The binder covered a largely nonpolar surface near the N-terminus of its target, formed by the first few residues of the chain, a helix rich in methionine and the loop that follows. The target was a deazaflavin-dependent oxidoreductase of the nitroreductase family, from the Terrabacteria group, and the binder was a 66-residue minibinder with two helices. All structures and outcomes here were computed, and binding was never measured.

Target sequence: MPARAMMRMISGTHEFWYRLSGGLIGGRFGRLPILLLTTTGRTSGLKRTTPLVYLPDGKNMIIIGSNGGSDKHPEWWLNLRSQPKAEVQVGRDVRTVVAHKADGDERERLWRQAVELYYGYDEYRRMARREIPVVVLAPDN

Starting binder: DDELTEEEEAIVKKLLKEENESLAKLLKKYFGGKKKPSPEELEEFLDKTEEVFIRTLNLILKALFQ

The two are predicted to dock like this:
């Protein structure tokens, strides 16, 4: 079994309990809030759901493509680059969003806020040999 | 390097099944009665479900990197 298939099983179990409980199960790890992001697979066309830590920023939700400091972009970011329209579940609330990558001053402001939430993001930035994307999920309206 | 053996796959599946069983028991314990959990009981529930996820992940990593 490929390692990515194992990660999908782990994420699928988390997704199941998150959806079943309306985010009571798996909706946070400590003070780190979790959303479910559903993207369209860029190759398969199939929907792919990933539980992710997020940072609220007004009506937007911010997610970080750190992939644990890996040199590889997470699949959900590659999917969003191909199809930026996605679904997000926060607790019981399900909505459509449009993704964009934060750049310049927006990125620096959001990165600083992300590090305040979880200092480990600075470690991931030092480890990765790529620019870690800061992704803004804006309401689709 | 990116492949799991059949034995490793079976271990991961077993650990996720045990995770499901633990989470189901917690859900029944705190929400299975007619009375809603108190704020303190809700916080215990959230903490315990978080512990189940973390413990399961640690066991998977330990089993794969021995």
């Amino acid at each position: 079994m490929p390692a990515r298939a194992m990660m999908r099983m782990i994420s699928g179990t988390h997704e199941f309990w998150y959806r079943l409980s309306g985010g009571l199960i798996g909706g946070r790890f400590g003070r780190l809030p979790i959303l479910l992001l559903t993207t369209t697979g860029r190759t398969s066309g199939l929907k792919r759901t990933t539980p992710l830590v997020y940072l609220p920023d007004g009506k937007n939700m911010i997610i970080i493509g750190s992939n644990g400091g890996s040199d590889k972009h997470p699949e959900w970011w590659l999917n969003l680059r191909s199809q930026p329209k996605a679904e997000v579940q926060v607790g019981r609330d399900v909505r459509t969003v449009v993704a964009h990558k934060a750049d310049g001053d927006e990125r620096e402001r959001l990165w600083r806020q992300a590090v305040e939430l979880y200092y480990g993001y600075d470690e991931y930035r030092r480890m990765a040999r790529r620019e870690i994307p800061v992704v803004v999920l804006a309401p689709d309206n | 390097d990116d492949e799991l053996t059949e034995e490793e796959e079976a271990i991961v599946k077993k650990l996720l099944k045990e995770e499901n069983e633990s989470l189901a028991k917690l859900l029944k314990k705190y929400f299975g009665g007619k009375k809603k959990p108190s704020p303190e009981e809700l916080e215990e529930f959230l903490d315990k479900t978080e512990e189940v996820f973390i413990r399961t992940l640690n066991l998977i990593l330990k089993a794969l990197f021995q």

## Mutant 1: E19→D

With E19→D, predicted binding was much weaker than for the starting design. E19, in the binder's first helix, had only grazed target T13, and the mutant could not be placed reliably on the target. So slight a contact does not explain the loss, although aspartate favors helices less than glutamate does and may have unsettled this one.

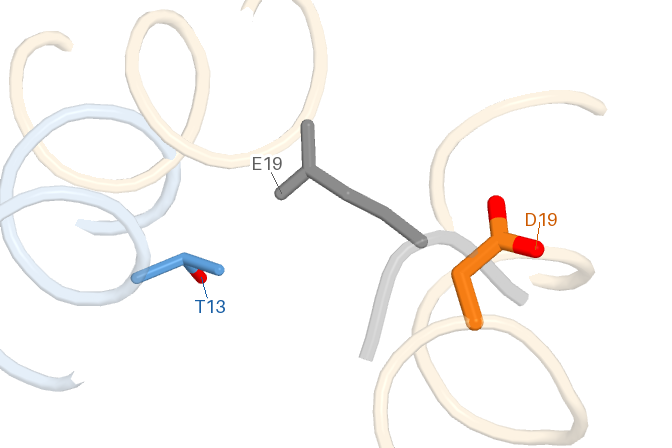
E19→D near target T13, with the mutant laid onto the earlier pose, the old side chain in gray, the new one in orange and the target in blue. Dashes in these pictures mark polar contacts in a single prediction; the text follows the consensus of the predictions, so the two can differ.

## Mutant 2: F45→Y + T49→D

Predicted affinity fell steeply with F45→Y + T49→D. In the binder's second helix, F45 had rested against target L24 and I25, and T49 against I25. No dependable binding mode emerged for the mutant. A hydroxyl and a carboxylate would both be costly to bury against these aliphatic side chains, so either edit could have been responsible.

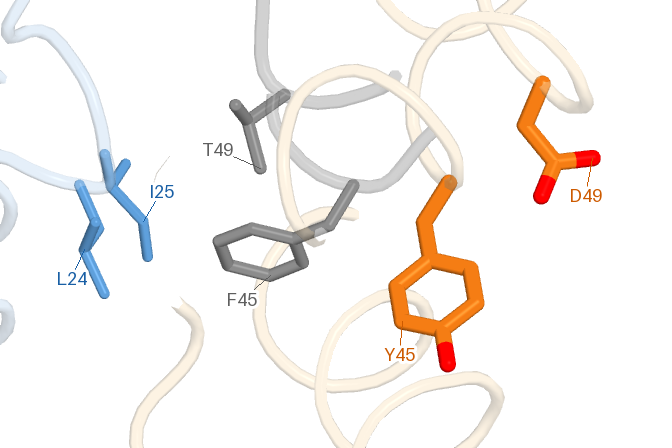
F45→Y + T49→D, laid onto the earlier pose beside target L24 and I25.

## Mutant 3: K62→R

K62→R left predicted binding essentially unchanged. Neither side chain at this position in the second helix kept a lasting contact with the target, and the exchange preserved the positive charge. The starting design remained the best design so far.

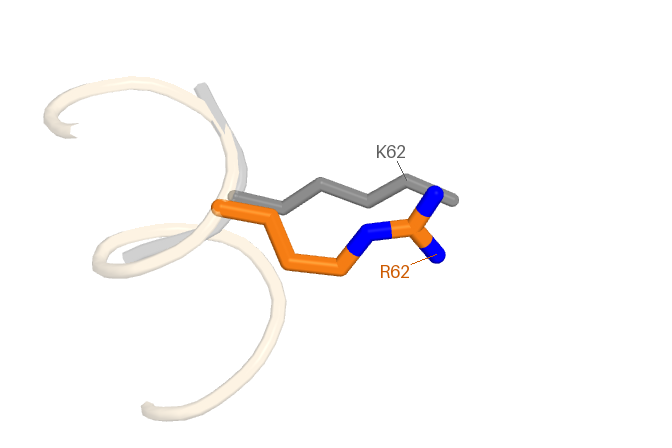
K62→R, with no target residue near enough to be drawn.

## Mutant 4: F53→M

F53→M was predicted to improve binding. The phenylalanine, midway along the second helix, had sat among target H14, I25, G26 and F29, and methionine reached the same residues. The contacts alone therefore do not account for the gain, but a flexible nonpolar chain may have fitted the junction of target helix and loop better than a rigid ring. This mutant became the best design so far, and M53 was carried forward.

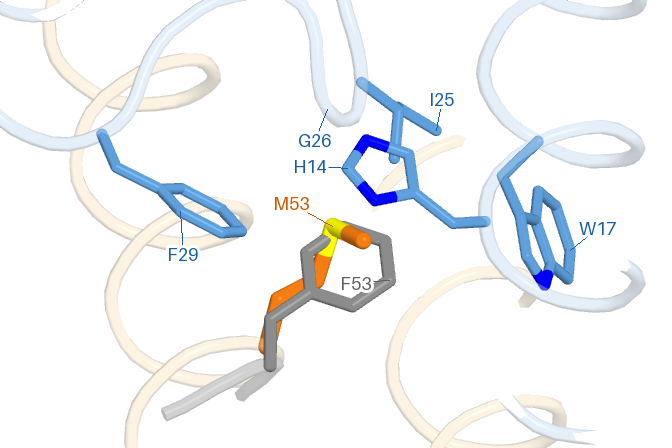
F53→M among target H14, W17, I25, G26 and F29.

## Mutant 5: E9→Y + F31→Y

Predicted binding was weaker with E9→Y + F31→Y. Binder E9 had lain against target M1, whereas the tyrosine turned to M9, and binder L4 lost both its side-chain contact and its backbone hydrogen bond with M1. Binder F31 had covered target L24, which Y31 only brushed. Poorer cover of that leucine may have contributed, but the effects of the two edits could not be separated.

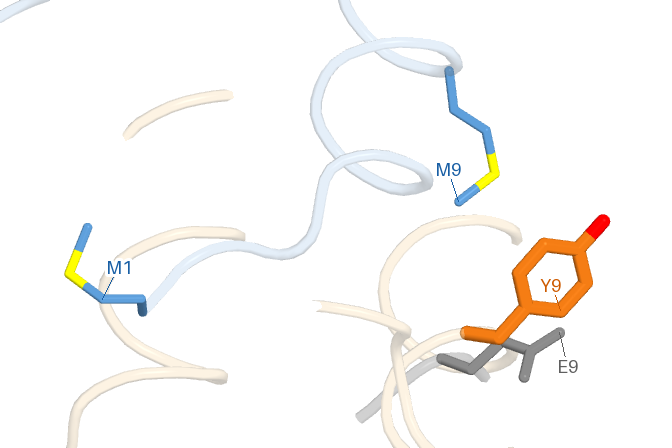
E9→Y beside target M1 and M9.

## Mutant 6: L57→F + F65→Y

Predicted affinity rose with L57→F + F65→Y. Neither original residue, both late in the second helix, had engaged the target consistently. F57 now met target M7 and I10, while Y65 lay against P2 and M6 and formed a hydrogen bond to the backbone of A3, a bond that phenylalanine's side chain cannot make.

The binder's N-terminal region also resettled. D2 and L4 lost their backbone hydrogen bonds to target A3 and M1, L4 left M1 and gained A5, and binder E9 and V12 picked up target M9. The new aromatic contacts probably outweighed the losses, though neither edit was tested alone. Both joined M53 in the best design so far.

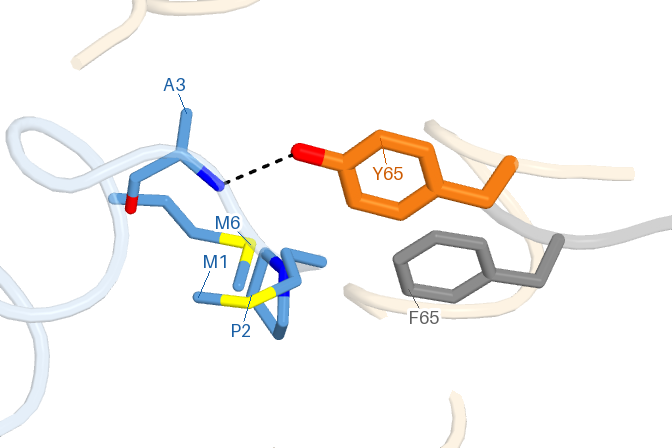
F65→Y beside target M1, P2, A3 and M6.

## Mutant 7: L46→R + F57→M

L46→R + F57→M made little difference to predicted affinity. Like the leucine before it, binder R46 lay against target L24 and R28, although it brought a positive charge close to that of R28. Binder M57 kept the contact with target I10 but lost M7. The long hydrocarbon portions of both side chains may have been adequate substitutes. Neither edit was kept.

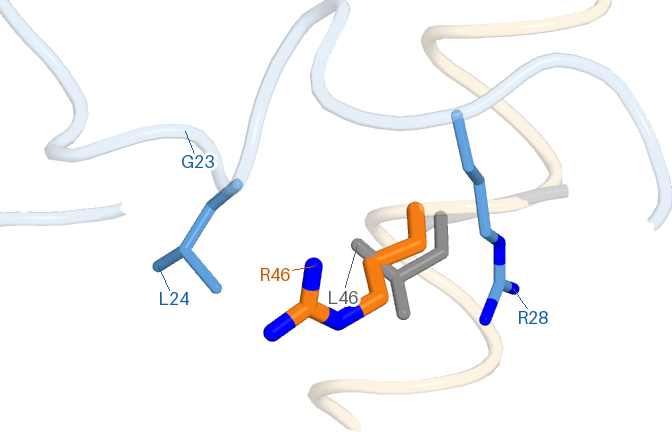
L46→R near target G23, L24 and R28.

## Mutant 8: A24→D + F45→H

A24→D + F45→H was predicted to impair binding severely. Binder A24, in the first helix, had been at the edge of target W17, and F45 had leaned on I25. The mutant's position on the target was too uncertain to assign new contacts. As in mutant 2, a more polar ring at 45 came together with a new aspartate near a nonpolar surface, and either could have been the cause.

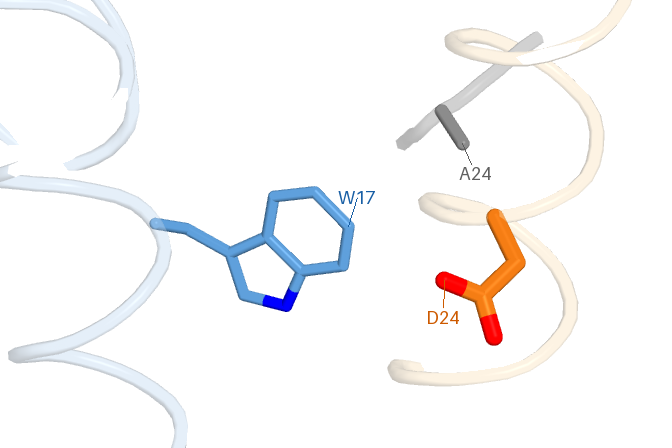
A24→D next to target W17.

## Mutant 9: M53→Y

With M53→Y, predicted affinity fell. In the best design so far, M53 touched target H14, G26 and F29. Tyrosine kept G26 and reached I25, but lost H14 and F29. Since methionine had also outperformed phenylalanine, this site appeared to prefer a pliable side chain to an aromatic ring, and M53 stayed.

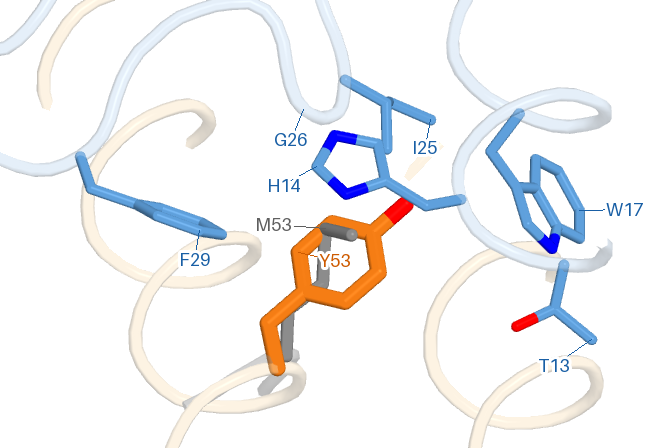
M53→Y among target T13, H14, W17, I25, G26 and F29.

## Mutant 10: L23→M + F57→Y

Predicted binding held about level with L23→M + F57→Y. In the first helix, M23 took over the leucine's contacts with target W17 and I25, and in the second, Y57 met M7 and I10 as phenylalanine had. Both edits preserved the nonpolar surface offered to the target, which probably explains the tolerance. Neither was carried forward.

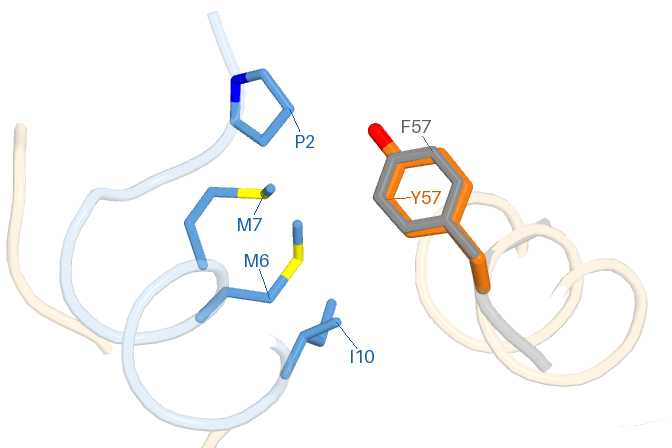
F57→Y near target P2, M6, M7 and I10.

## Mutant 11: L16→Y + D47→Y

L16→Y + D47→Y brought a large drop in predicted affinity. Binder Y16 still touched target M9, I10 and T13, as the leucine had. Binder D47, however, had formed a salt bridge with target R28, which Y47 hardly reached. Binder E43 lost its own salt bridge to R28, while E9 left target M9 and M53 left F29. Losing the charge pairing was a plausible cause, but the bulkier ring at 16 might also have pushed the surfaces apart.

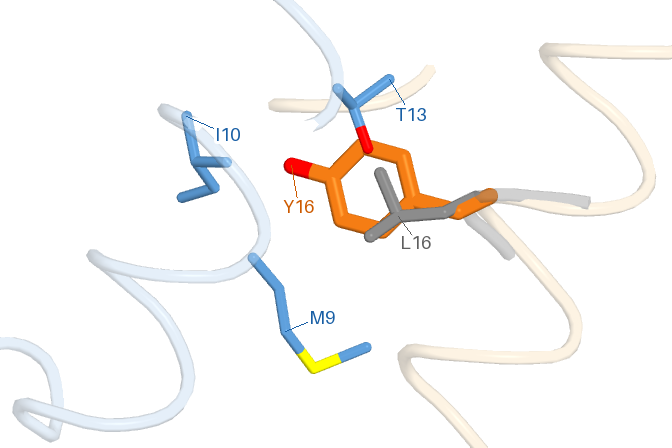
L16→Y against target M9, I10 and T13.

## Mutant 12: E50→I + L64→I

Predicted binding was far weaker for E50→I + L64→I. Binder E50 had lain along target F29 and formed a hydrogen bond to the backbone of G30. Isoleucine, whose side chain cannot make that bond, touched R28 instead. Binder I64 kept little of the leucine's contact with target M6. Although binder V12 gained M6, L4 lost target A5, E9 lost M9 and L16 lost I10. Two β-branched replacements seemed to have loosened the fit widely, in shares that remained unknown.

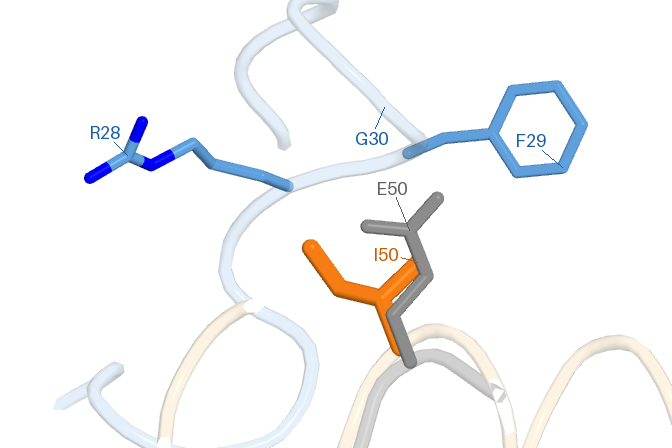
E50→I beside target R28, F29 and G30.

## Mutant 13: L46→R + R55→S

Predicted affinity scarcely moved with L46→R + R55→S. Binder R46 again touched target L24 and R28 despite the nearby like charge, and position 55 had no persistent target contact as either arginine or serine. Together with mutant 7, this suggested that position 46 tolerated a positive charge. The best design so far was unchanged.

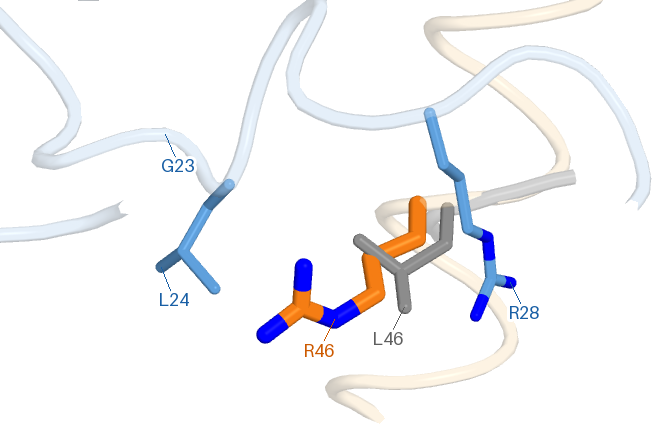
L46→R alongside target G23, L24 and R28.

## Mutant 14: L4→V + E19→P

For L4→V + E19→P, predicted affinity fell sharply. L4, in the binder's N-terminal loop, had touched target A5 and M6, but the shorter valine reached only A5. P19 lost the faint contact with target T13. The binder shifted, its E8 and I11 meeting target P2 and M1 respectively, while K13 left M9 and L16 left M9 and I10. Proline disrupts helical hydrogen bonding, so this result and that of E19→D would both fit a need for an intact first helix, though the valine may have contributed.

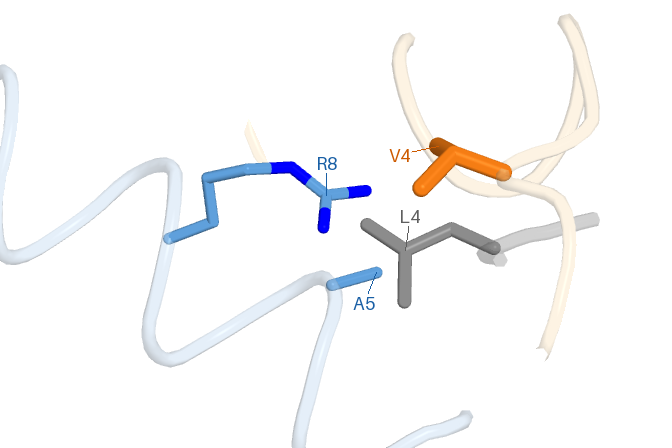
L4→V near target A5 and R8, with the old binder laid onto the new pose.

## Mutant 15: E50→F + L61→V

E50→F + L61→V was predicted to impair binding. Binder F50 lay against target F29 and G30 but lacked the glutamate's hydrogen bond to the G30 backbone. Binder L61 had covered target P2 and M6, whereas the smaller valine only skimmed M6. As in mutant 12, the hydrogen bond and some cover of M6 were lost together, so either might have mattered.

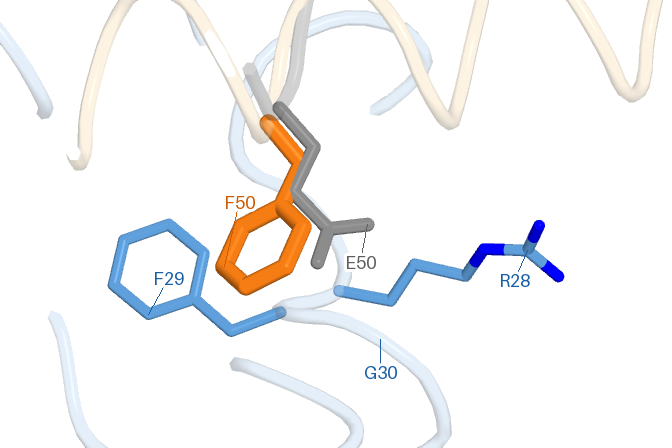
E50→F near target R28, F29 and G30.

## Mutant 16: L46→E + L61→F

With L46→E + L61→F, predicted binding was about as strong as before. Binder E46 stayed against target L24 and formed a salt bridge with R28, while F61 kept P2 but lost M6. A gain may have offset a loss, or R28, already paired with binder E43 and D47, may have had little use for another acid. The edits were not kept.

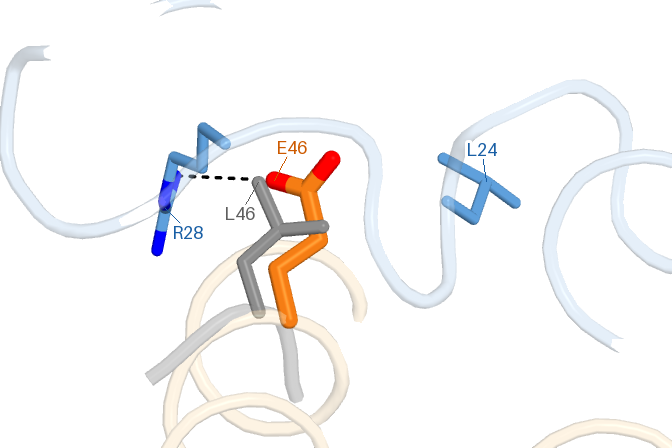
L46→E beside target L24 and R28.

## The resulting design

The best design overall was mutant 6, which carried F53→M + L57→F + F65→Y. Its predicted binding was stronger than that of the starting design, and its interface was modelled with confidence.

Final binder: DDELTEEEEAIVKKLLKEENESLAKLLKKYFGGKKKPSPEELEEFLDKTEEVMIRTFNLILKALYQ

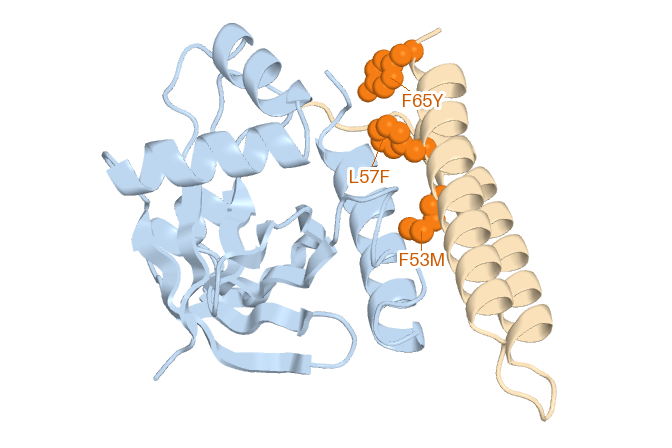
The whole final complex, with the target in pale blue, the binder in pale orange and the side chains that differ from the start as orange spheres.

## What the predictions favored

Along the target's helix, the predictions favored continuous nonpolar cover. Binder L16 met target M9, I10 and T13, while L23 and the hydrogen-bonding N20 met W17. Binder F57 reached M7 and I10, with tyrosine or methionine apparently acceptable in its place. Binder I60, L61 and L64 gathered around M6, and Y65 added a hydrogen bond to the A3 backbone.

At the target's loop, the favored binder placed F31, F45 and T49 against L24 or I25, a flexible methionine at 53 by H14 and F29, glutamate at 50 for the G30 backbone, and acids at 43 and 47 for R28. Position 46 accepted leucine or a long side chain of either charge, and the edits at 55 and 62, which made no lasting target contact, appeared neutral.

The clearest things to avoid, each shown by a single edit, were aspartate at 19 and an aromatic ring at 53. Paired edits also argued, less conclusively, against proline in the first helix, added polarity facing target W17, L24 and I25, a bulky ring at 16, removal of the acids at 47 and 50, and β-branched replacements for the leucines covering M6.